# A nanobody interface on a bacterial 2OG-Fe(II) oxygenase

The surface covered by this nanobody consists mainly of strands and loops, where tyrosines and aliphatic side chains lie alongside charged ones. It belongs to a bacterial protein of the 2OG-Fe(II) oxygenase superfamily. Every structure and binding effect described here is a model's prediction, not an experimental result.

Target sequence: MNTIELEDGGTLLFDEAFLTKDLADRYFTELRDNCQWEQKLGIFGHMQPRLIASYGDAGISYRYSGMDYAALPWTAKLLEIKNKIEAVQGEYNYCLLNRYRSGSDSMGWHADDEPEMGNVIGSLSLGATRKFRIRHNETRETKTFLANHGSLIIMAGTMQQFWQHEVPKTKQVVGERINLTFRKILGDTK

Starting nanobody: QVQLVETGGGLVQPGGSLKLSCAASGSIVSFFEMGWYRQAPGKQRELVATMTRSGRTFSEDSVKGRFTISRDNAKNTVYLQMNSLKPEDTAVYYCNARRGGLFYFEYWGQGTQVTVSS

Structure prediction before any mutation:
């Protein structure tokens, strides 16, 4: 488990062995088989090419460009995972799960800097290994991490203000990935 | 359907200029981080320039000082002004819109060919 101090006040914690393989396998199977997966429309009405599920505290919802993203109640397994991550760093009331089908699914460079959310983001990876890259907005300095099965990334401090991150495509044949992104939603959002 | 449509590509001599346009449906250019990418034959797609939602810009070192990204919110259009063009700038140029936050959204245009040749 390493915490990296980033230029301009951000931090990134990386633990490549946060979960044992056996525990990660059990969480992967449970979440794959039992989460209420759905395919959501994007902001402009296009079907997003991945499955999502969202869970959180009672009454948590997020409204974005006219769409409501109401959280389902925590499951016992998600609370167990949440507690493990909070024991490391952060306090969370919401989790978005993303289910990637293959290496052709990706997330380009972006930041998660919306003012309605806390600055601590806990990211647990299950299933296929994917690169996770970070890049400074001004200097363009880049760092790469292998987000393997059972690995944890926690982004904190001012990281989302000065850095972006991506999950690049890969031509390798890879299996499914489930990413759990834990966040704190700050009060009701409109 | 939401689309990003690039125009303004073509054949130009070395040292020449072109201005690419990316027209978008909706109010996407001020809502998303906008970018220009390019892909030369046999190479990976690479970033050229970006503009944040607040209007801050970045250009890659290979094009810094020669290429400028700009936008016109009233026309919902993003531009790439390309000056002092070189043969190595030959590529298909793509417009891109992306936004993070709770959810990640990403859109690409179909691309426009730029060829710099004598």

Numbering is sequential along each chain and follows no antibody scheme. All changes are in the binder, and each variant is built on and compared with the incumbent, the best design so far.

## The CDR3 tip and flanking loops

Given I28K in CDR1 and L102F in CDR3, the variant is expected to bind about as well as the starting design, which remains the incumbent. Ile28 rests against target Phe44, whereas lysine finds no steady partner. The larger Phe102 keeps leucine's contacts with target Tyr62, Tyr94 and Met117 and reaches Ile60, Ser61 and Tyr69. Gains and losses may cancel as the pose shifts.

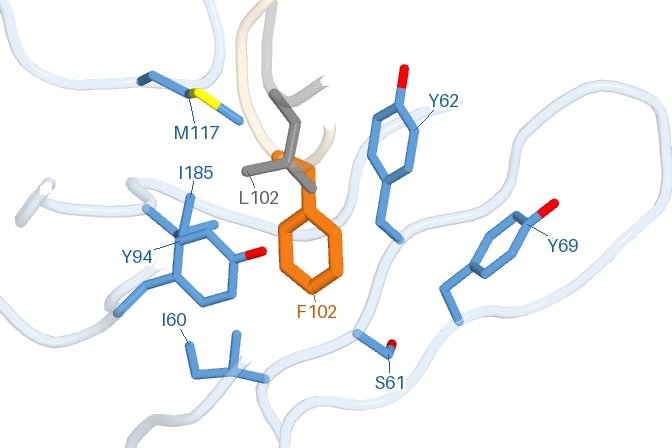
L102F beside target Tyr62, Tyr94 and Met117, with the old side chain gray, the new one orange and target residues blue. Only one of the repeated predictions is pictured each time, with dashes for its possible hydrogen bonds; the text follows the consensus of the predictions, so the two can differ.

Consider F58H in CDR2 with L102F, a pair predicted to improve binding. His58 lies against target Arg140 as phenylalanine does, but its polar ring adds a hydrogen bond. In a shifted pose, Phe102 meets target Tyr62, Glu114 and Ile185, and its backbone bonds to Tyr94. Neither change is isolated, and both carry forward.

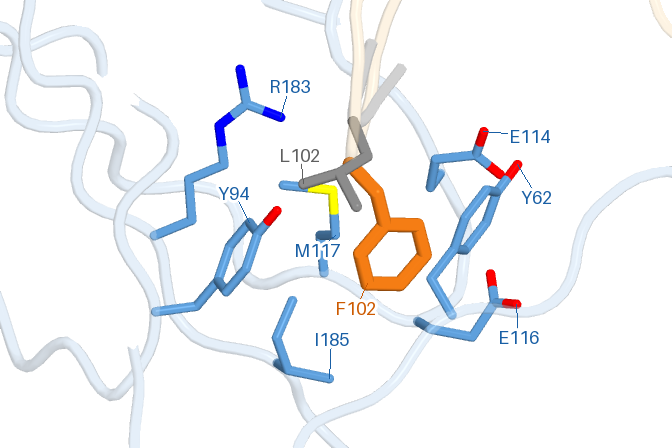
L102F among target Tyr62, Tyr94, Glu114 and Ile185.

## CDR1 and the CDR3 backbone

Predicted affinity following E33K in CDR1, with Y104H and E106N in CDR3, turns out far lower. In the incumbent, Glu33 hydrogen-bonds to target Gln164, and the Glu106 backbone to Gln48. Tyr104 lies against target Arg50, Met107 and His110 and bonds to the Gly108 backbone. The variant has no reliable pose, so the cause is unresolved.

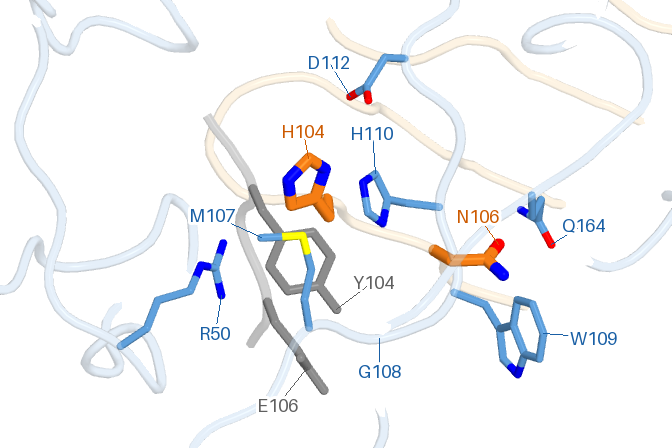
Y104H and E106N near target Arg50, Met107, Gly108 and His110.

Given F31K and E33S in CDR1 and G101L in CDR3, the variant is expected to fall far short of the incumbent. The changes remove Phe31's ring from target Tyr64 and shorten the partner of target Gln164. Gly101 bonds through its backbone to target Asp112 and Arg183, a close approach that leucine may obstruct, although the variant's placement is uncertain.

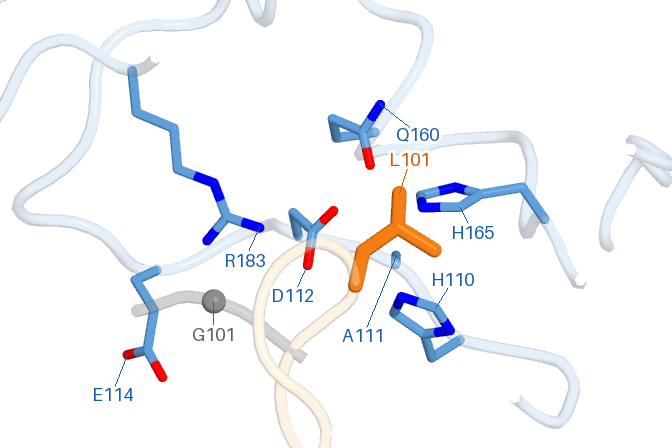
G101L, laid onto the earlier pose, near target Ala111, Asp112 and Arg183.

Consider F32S in CDR1 with Y104H, which the model expects to weaken binding greatly. Serine removes Phe32's aromatic contact with target Tyr64, and histidine lacks tyrosine's reach toward target Gly108. Shrinking both together may cost too much on this incumbent, but no dependable structure emerges to confirm it.

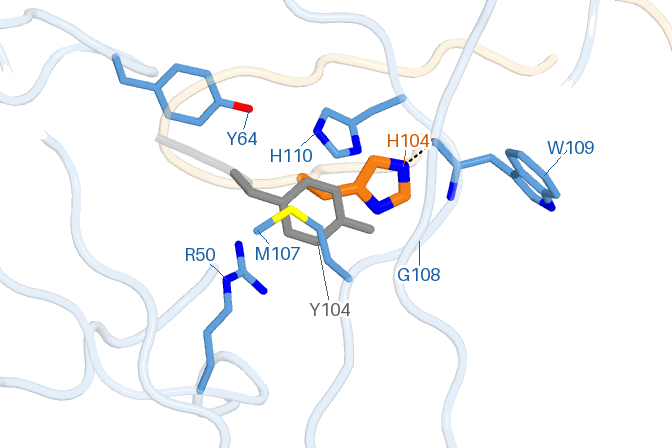
Y104H near target Met107, Gly108 and His110.

Computed affinity following F31L in CDR1, with G100D and Y104N in CDR3, is also much lower. The rings facing target Tyr64 and Met107 are lost. Gly100 only grazes target Asp112 and Glu114, but an aspartate there could be repelled by them. The pose is too uncertain to test this.

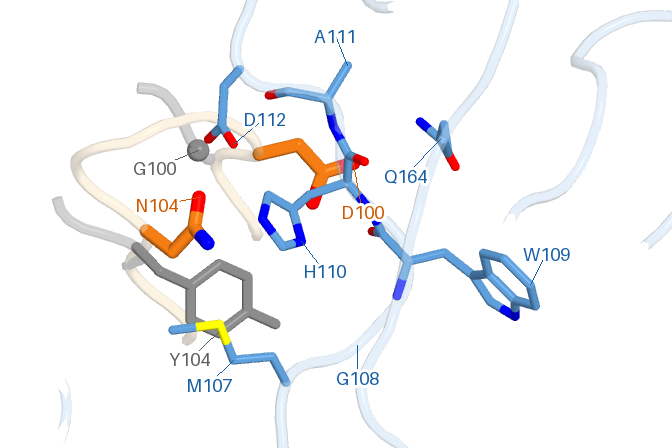
Y104N and G100D, laid onto the earlier pose, near target Met107, His110 and Asp112.

## CDR2 and the middle of CDR3

Given R56L in CDR2 and F102I in CDR3, the variant is expected roughly to equal the incumbent, and is not adopted. Leu56 trades a salt bridge to target Glu138 for packing against Asn137 and Glu138. Ile102 retains target Tyr62 and Ile185 and also packs against Tyr94 and Met117, suggesting that this hydrophobic site does not require a ring.

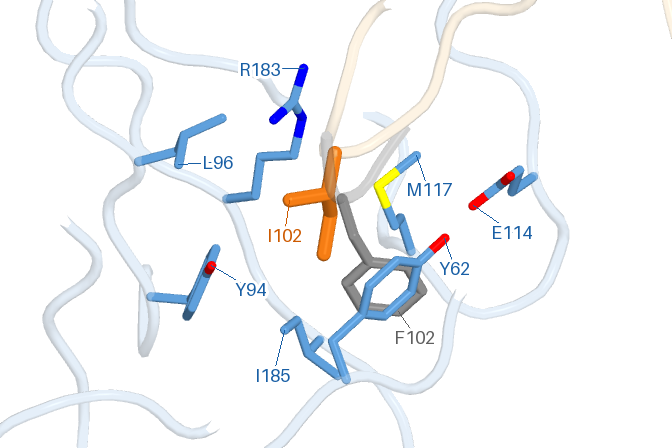
F102I among target Tyr62, Tyr94, Met117 and Ile185.

Consider R99H and G101W in CDR3, predicted to worsen binding sharply. Histidine, shorter and mostly neutral, is a poor substitute in Arg99's salt bridge to target Glu114. Tryptophan may crowd the backbone's approach to target Asp112 and Arg183, though the model cannot place the variant with confidence.

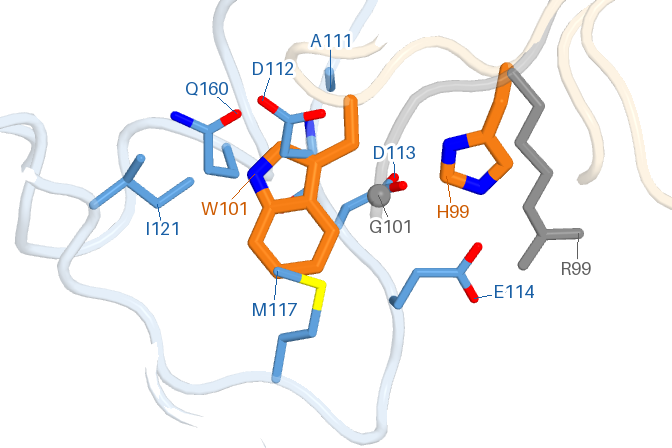
G101W and R99H, laid onto the earlier pose, near target Ala111, Asp112 and Glu114.

Modelled affinity following F102L and F103G in CDR3 turns out lower, with no settled pose. Leucine restores the starting residue, while glycine removes the ring that lies among target Ile52, Tyr62, Tyr69 and Leu96. Leaving this hydrophobic patch uncovered is the likelier cost.

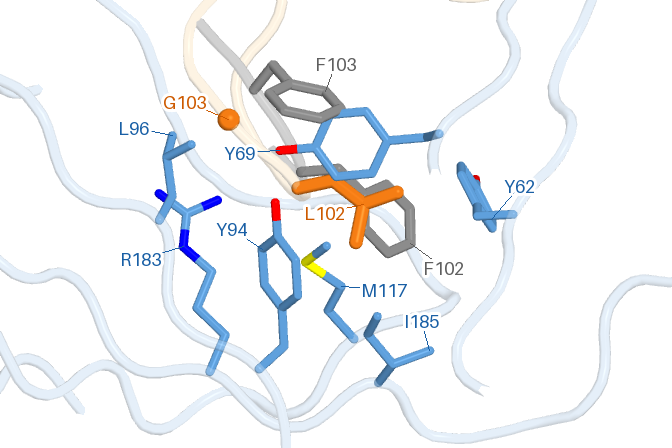
F102L and F103G near target Tyr62, Tyr69, Tyr94 and Leu96.

Given H58W in CDR2 and F103W in CDR3, the variant is expected to bind much less well than the incumbent. Tryptophan displaces both the hydrogen-bonding partner of target Arg140 and the ring beside target Ile52 and Tyr69. It may be too bulky for either site, but the binding geometry is undetermined.

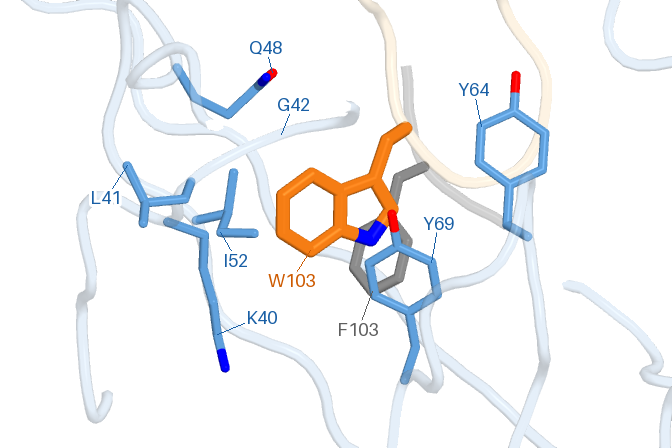
F103W near target Ile52, Tyr64 and Tyr69.

## Around target Trp109 and His110

Consider F32S in CDR1 with R98Q in CDR3, which is predicted to improve binding. Ser32 gives up phenylalanine's contact with target Tyr64 and only brushes Trp109, His110 and Gln164. Gln98, like the arginine, lightly touches target Gly108 and Trp109. The pose shifts, bringing binder Gln3 against target Phe44 but breaking binder Arg99's salt bridge to target Glu114. These contacts do not explain the gain. Both changes carry forward, so the effect of F32S evidently depends on its partners.

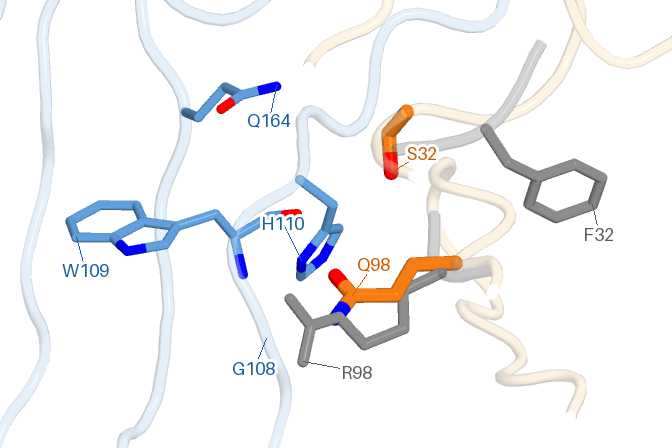
F32S and R98Q near target Gly108, Trp109, His110 and Gln164, with the old binder laid onto the new pose.

Predicted affinity following Q98A, F103W and E106H, all in CDR3, is far lower. Gln98 has little contact to lose, while Glu106 meets target Gln48 and Pro49. Phe103 now nestles among target Tyr62, Tyr64, Tyr69, Tyr94 and Leu96. Tryptophan may again overfill this site, though no trustworthy pose results.

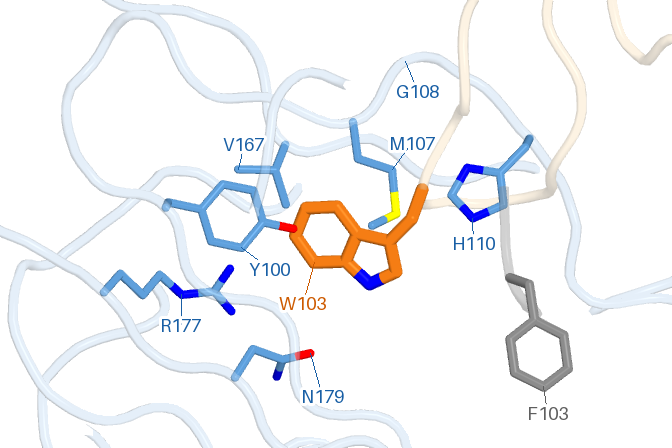
F103W, laid onto the earlier pose, near target Met107, Gly108 and His110.

Given S32L in CDR1 and Y104R in CDR3, the variant is expected to trail the incumbent by a wide margin. Leucine adds nonpolar bulk near target Trp109 and Gln164, and a flexible, charged chain replaces the ring against target Met107 and His110. Without a reliable structure, neither can be singled out.

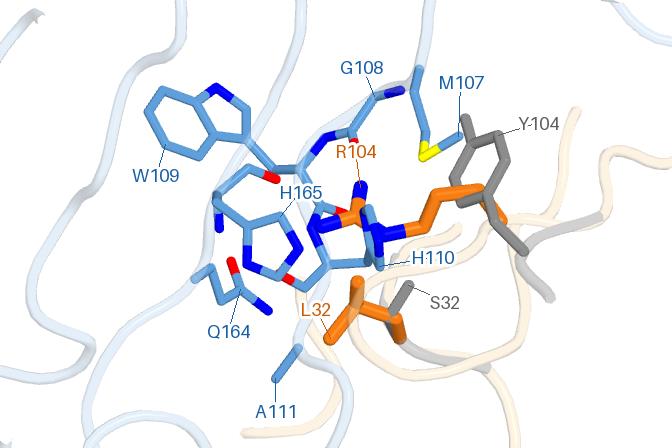
Y104R and S32L, laid onto the earlier pose, near target Met107, Trp109, His110 and Gln164.

Consider S32T in CDR1 with G101Y in CDR3, computed to reduce binding severely. Threonine adds only a methyl group near target Trp109. Tyrosine replaces a glycine that now bonds backbone to backbone with target Ala111. The pose is unresolved, but crowding would fit the other bulky replacements of Gly101.

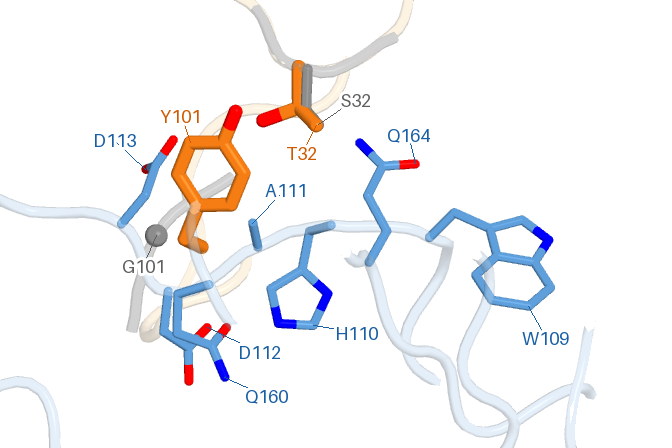
G101Y and S32T, laid onto the earlier pose, near target Trp109, Ala111 and Asp112.

## CDR2 and the CDR3 aromatics

Modelled affinity following R53L in CDR2 and F102Y in CDR3 turns out much lower. Leucine cannot maintain Arg53's salt bridge to target Asp113. Tyrosine adds a hydroxyl to a ring enclosed by target residues including Tyr94, Leu96 and Met117, where it may lack a partner. No credible pose distinguishes these explanations.

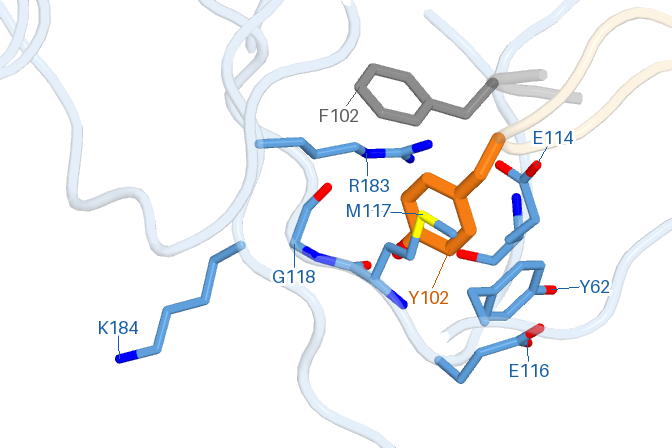
F102Y, laid onto the earlier pose, near target Tyr62, Met117 and Arg183.

Given S32N in CDR1, with G100S and F103Y in CDR3, the variant is expected to fall well below the incumbent. Asparagine enlarges a residue with little target contact. Serine may restrict the Gly100 backbone, which bonds to target Tyr64, and Phe103's hydrophobic site may not accommodate a hydroxyl. The variant's placement is again doubtful.

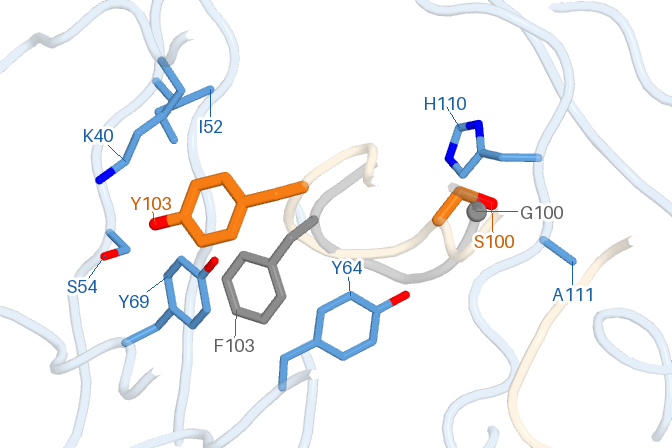
F103Y and G100S near target Ile52, Tyr64, Tyr69 and His110.

Consider E33K in CDR1, T52Y in CDR2 and Y104H in CDR3, together predicted to strengthen binding greatly. Glu33 and Thr52 scarcely reach the target. In a shifted pose, Lys33 hydrogen-bonds to target Gln164 and the Trp109 backbone, despite the like charge of nearby Arg135. Tyr52 packs against target Asn137 and Gln164 and bonds to Arg140. His104 retains target Met107 and His110 but loses the bonds to Arg50 and Gly108. Binder Ser32 gains a bond to target Asp113, and binder Arg56 gains contacts with target Asp8 and Phe162.

All three changes are adopted. E33K and Y104H fare badly with E106N on an earlier incumbent, so their value appears to depend on context, and Tyr52's own share is not isolated.

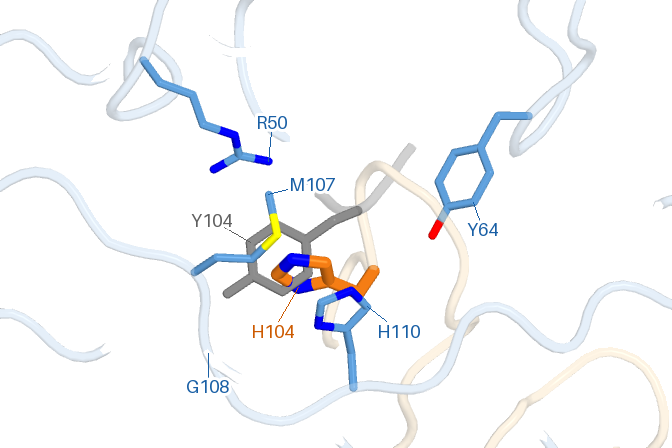
Y104H near target Arg50, Tyr64, Met107, Gly108 and His110.

## What the target surface favors

The best design overall carries F32S, E33K, T52Y, F58H, R98Q, L102F and Y104H. It has a confidently modelled interface and is predicted to bind far better than the start.

Final nanobody: QVQLVETGGGLVQPGGSLKLSCAASGSIVSFSKMGWYRQAPGKQRELVATMYRSGRTHSEDSVKGRFTISRDNAKNTVYLQMNSLKPEDTAVYYCNAQRGGFFHFEYWGQGTQVTVSS

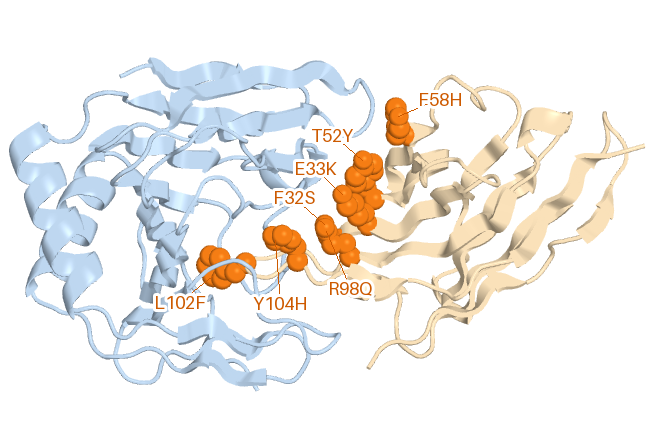
The final complex, with the target pale blue, the binder pale orange and side chains that differ from the start as orange spheres.

The predictions favor a CDR3 that covers the target's tyrosine-rich patch with phenylalanine at binder position 103 and a hydrophobic residue, such as phenylalanine or isoleucine, at 102. Glycines at 100 and 101 appear to let the backbone reach target Tyr64 and Ala111. A ring at 104, tyrosine or histidine according to context, covers target Met107 and His110.

Around this core they favor polar partners. Binder Ser32 and Arg53 engage target Asp113, and binder Lys33 and Gln98 engage the target Trp109 backbone. Binder Tyr52, His58 and Glu60 surround target Arg140.

The predictions argue against replacing either glycine, changing Phe103, placing tyrosine at 102, or removing the charge at 53 or the ring at 104. Each of these is tested only alongside other changes, so the cautions apply most firmly to those combinations.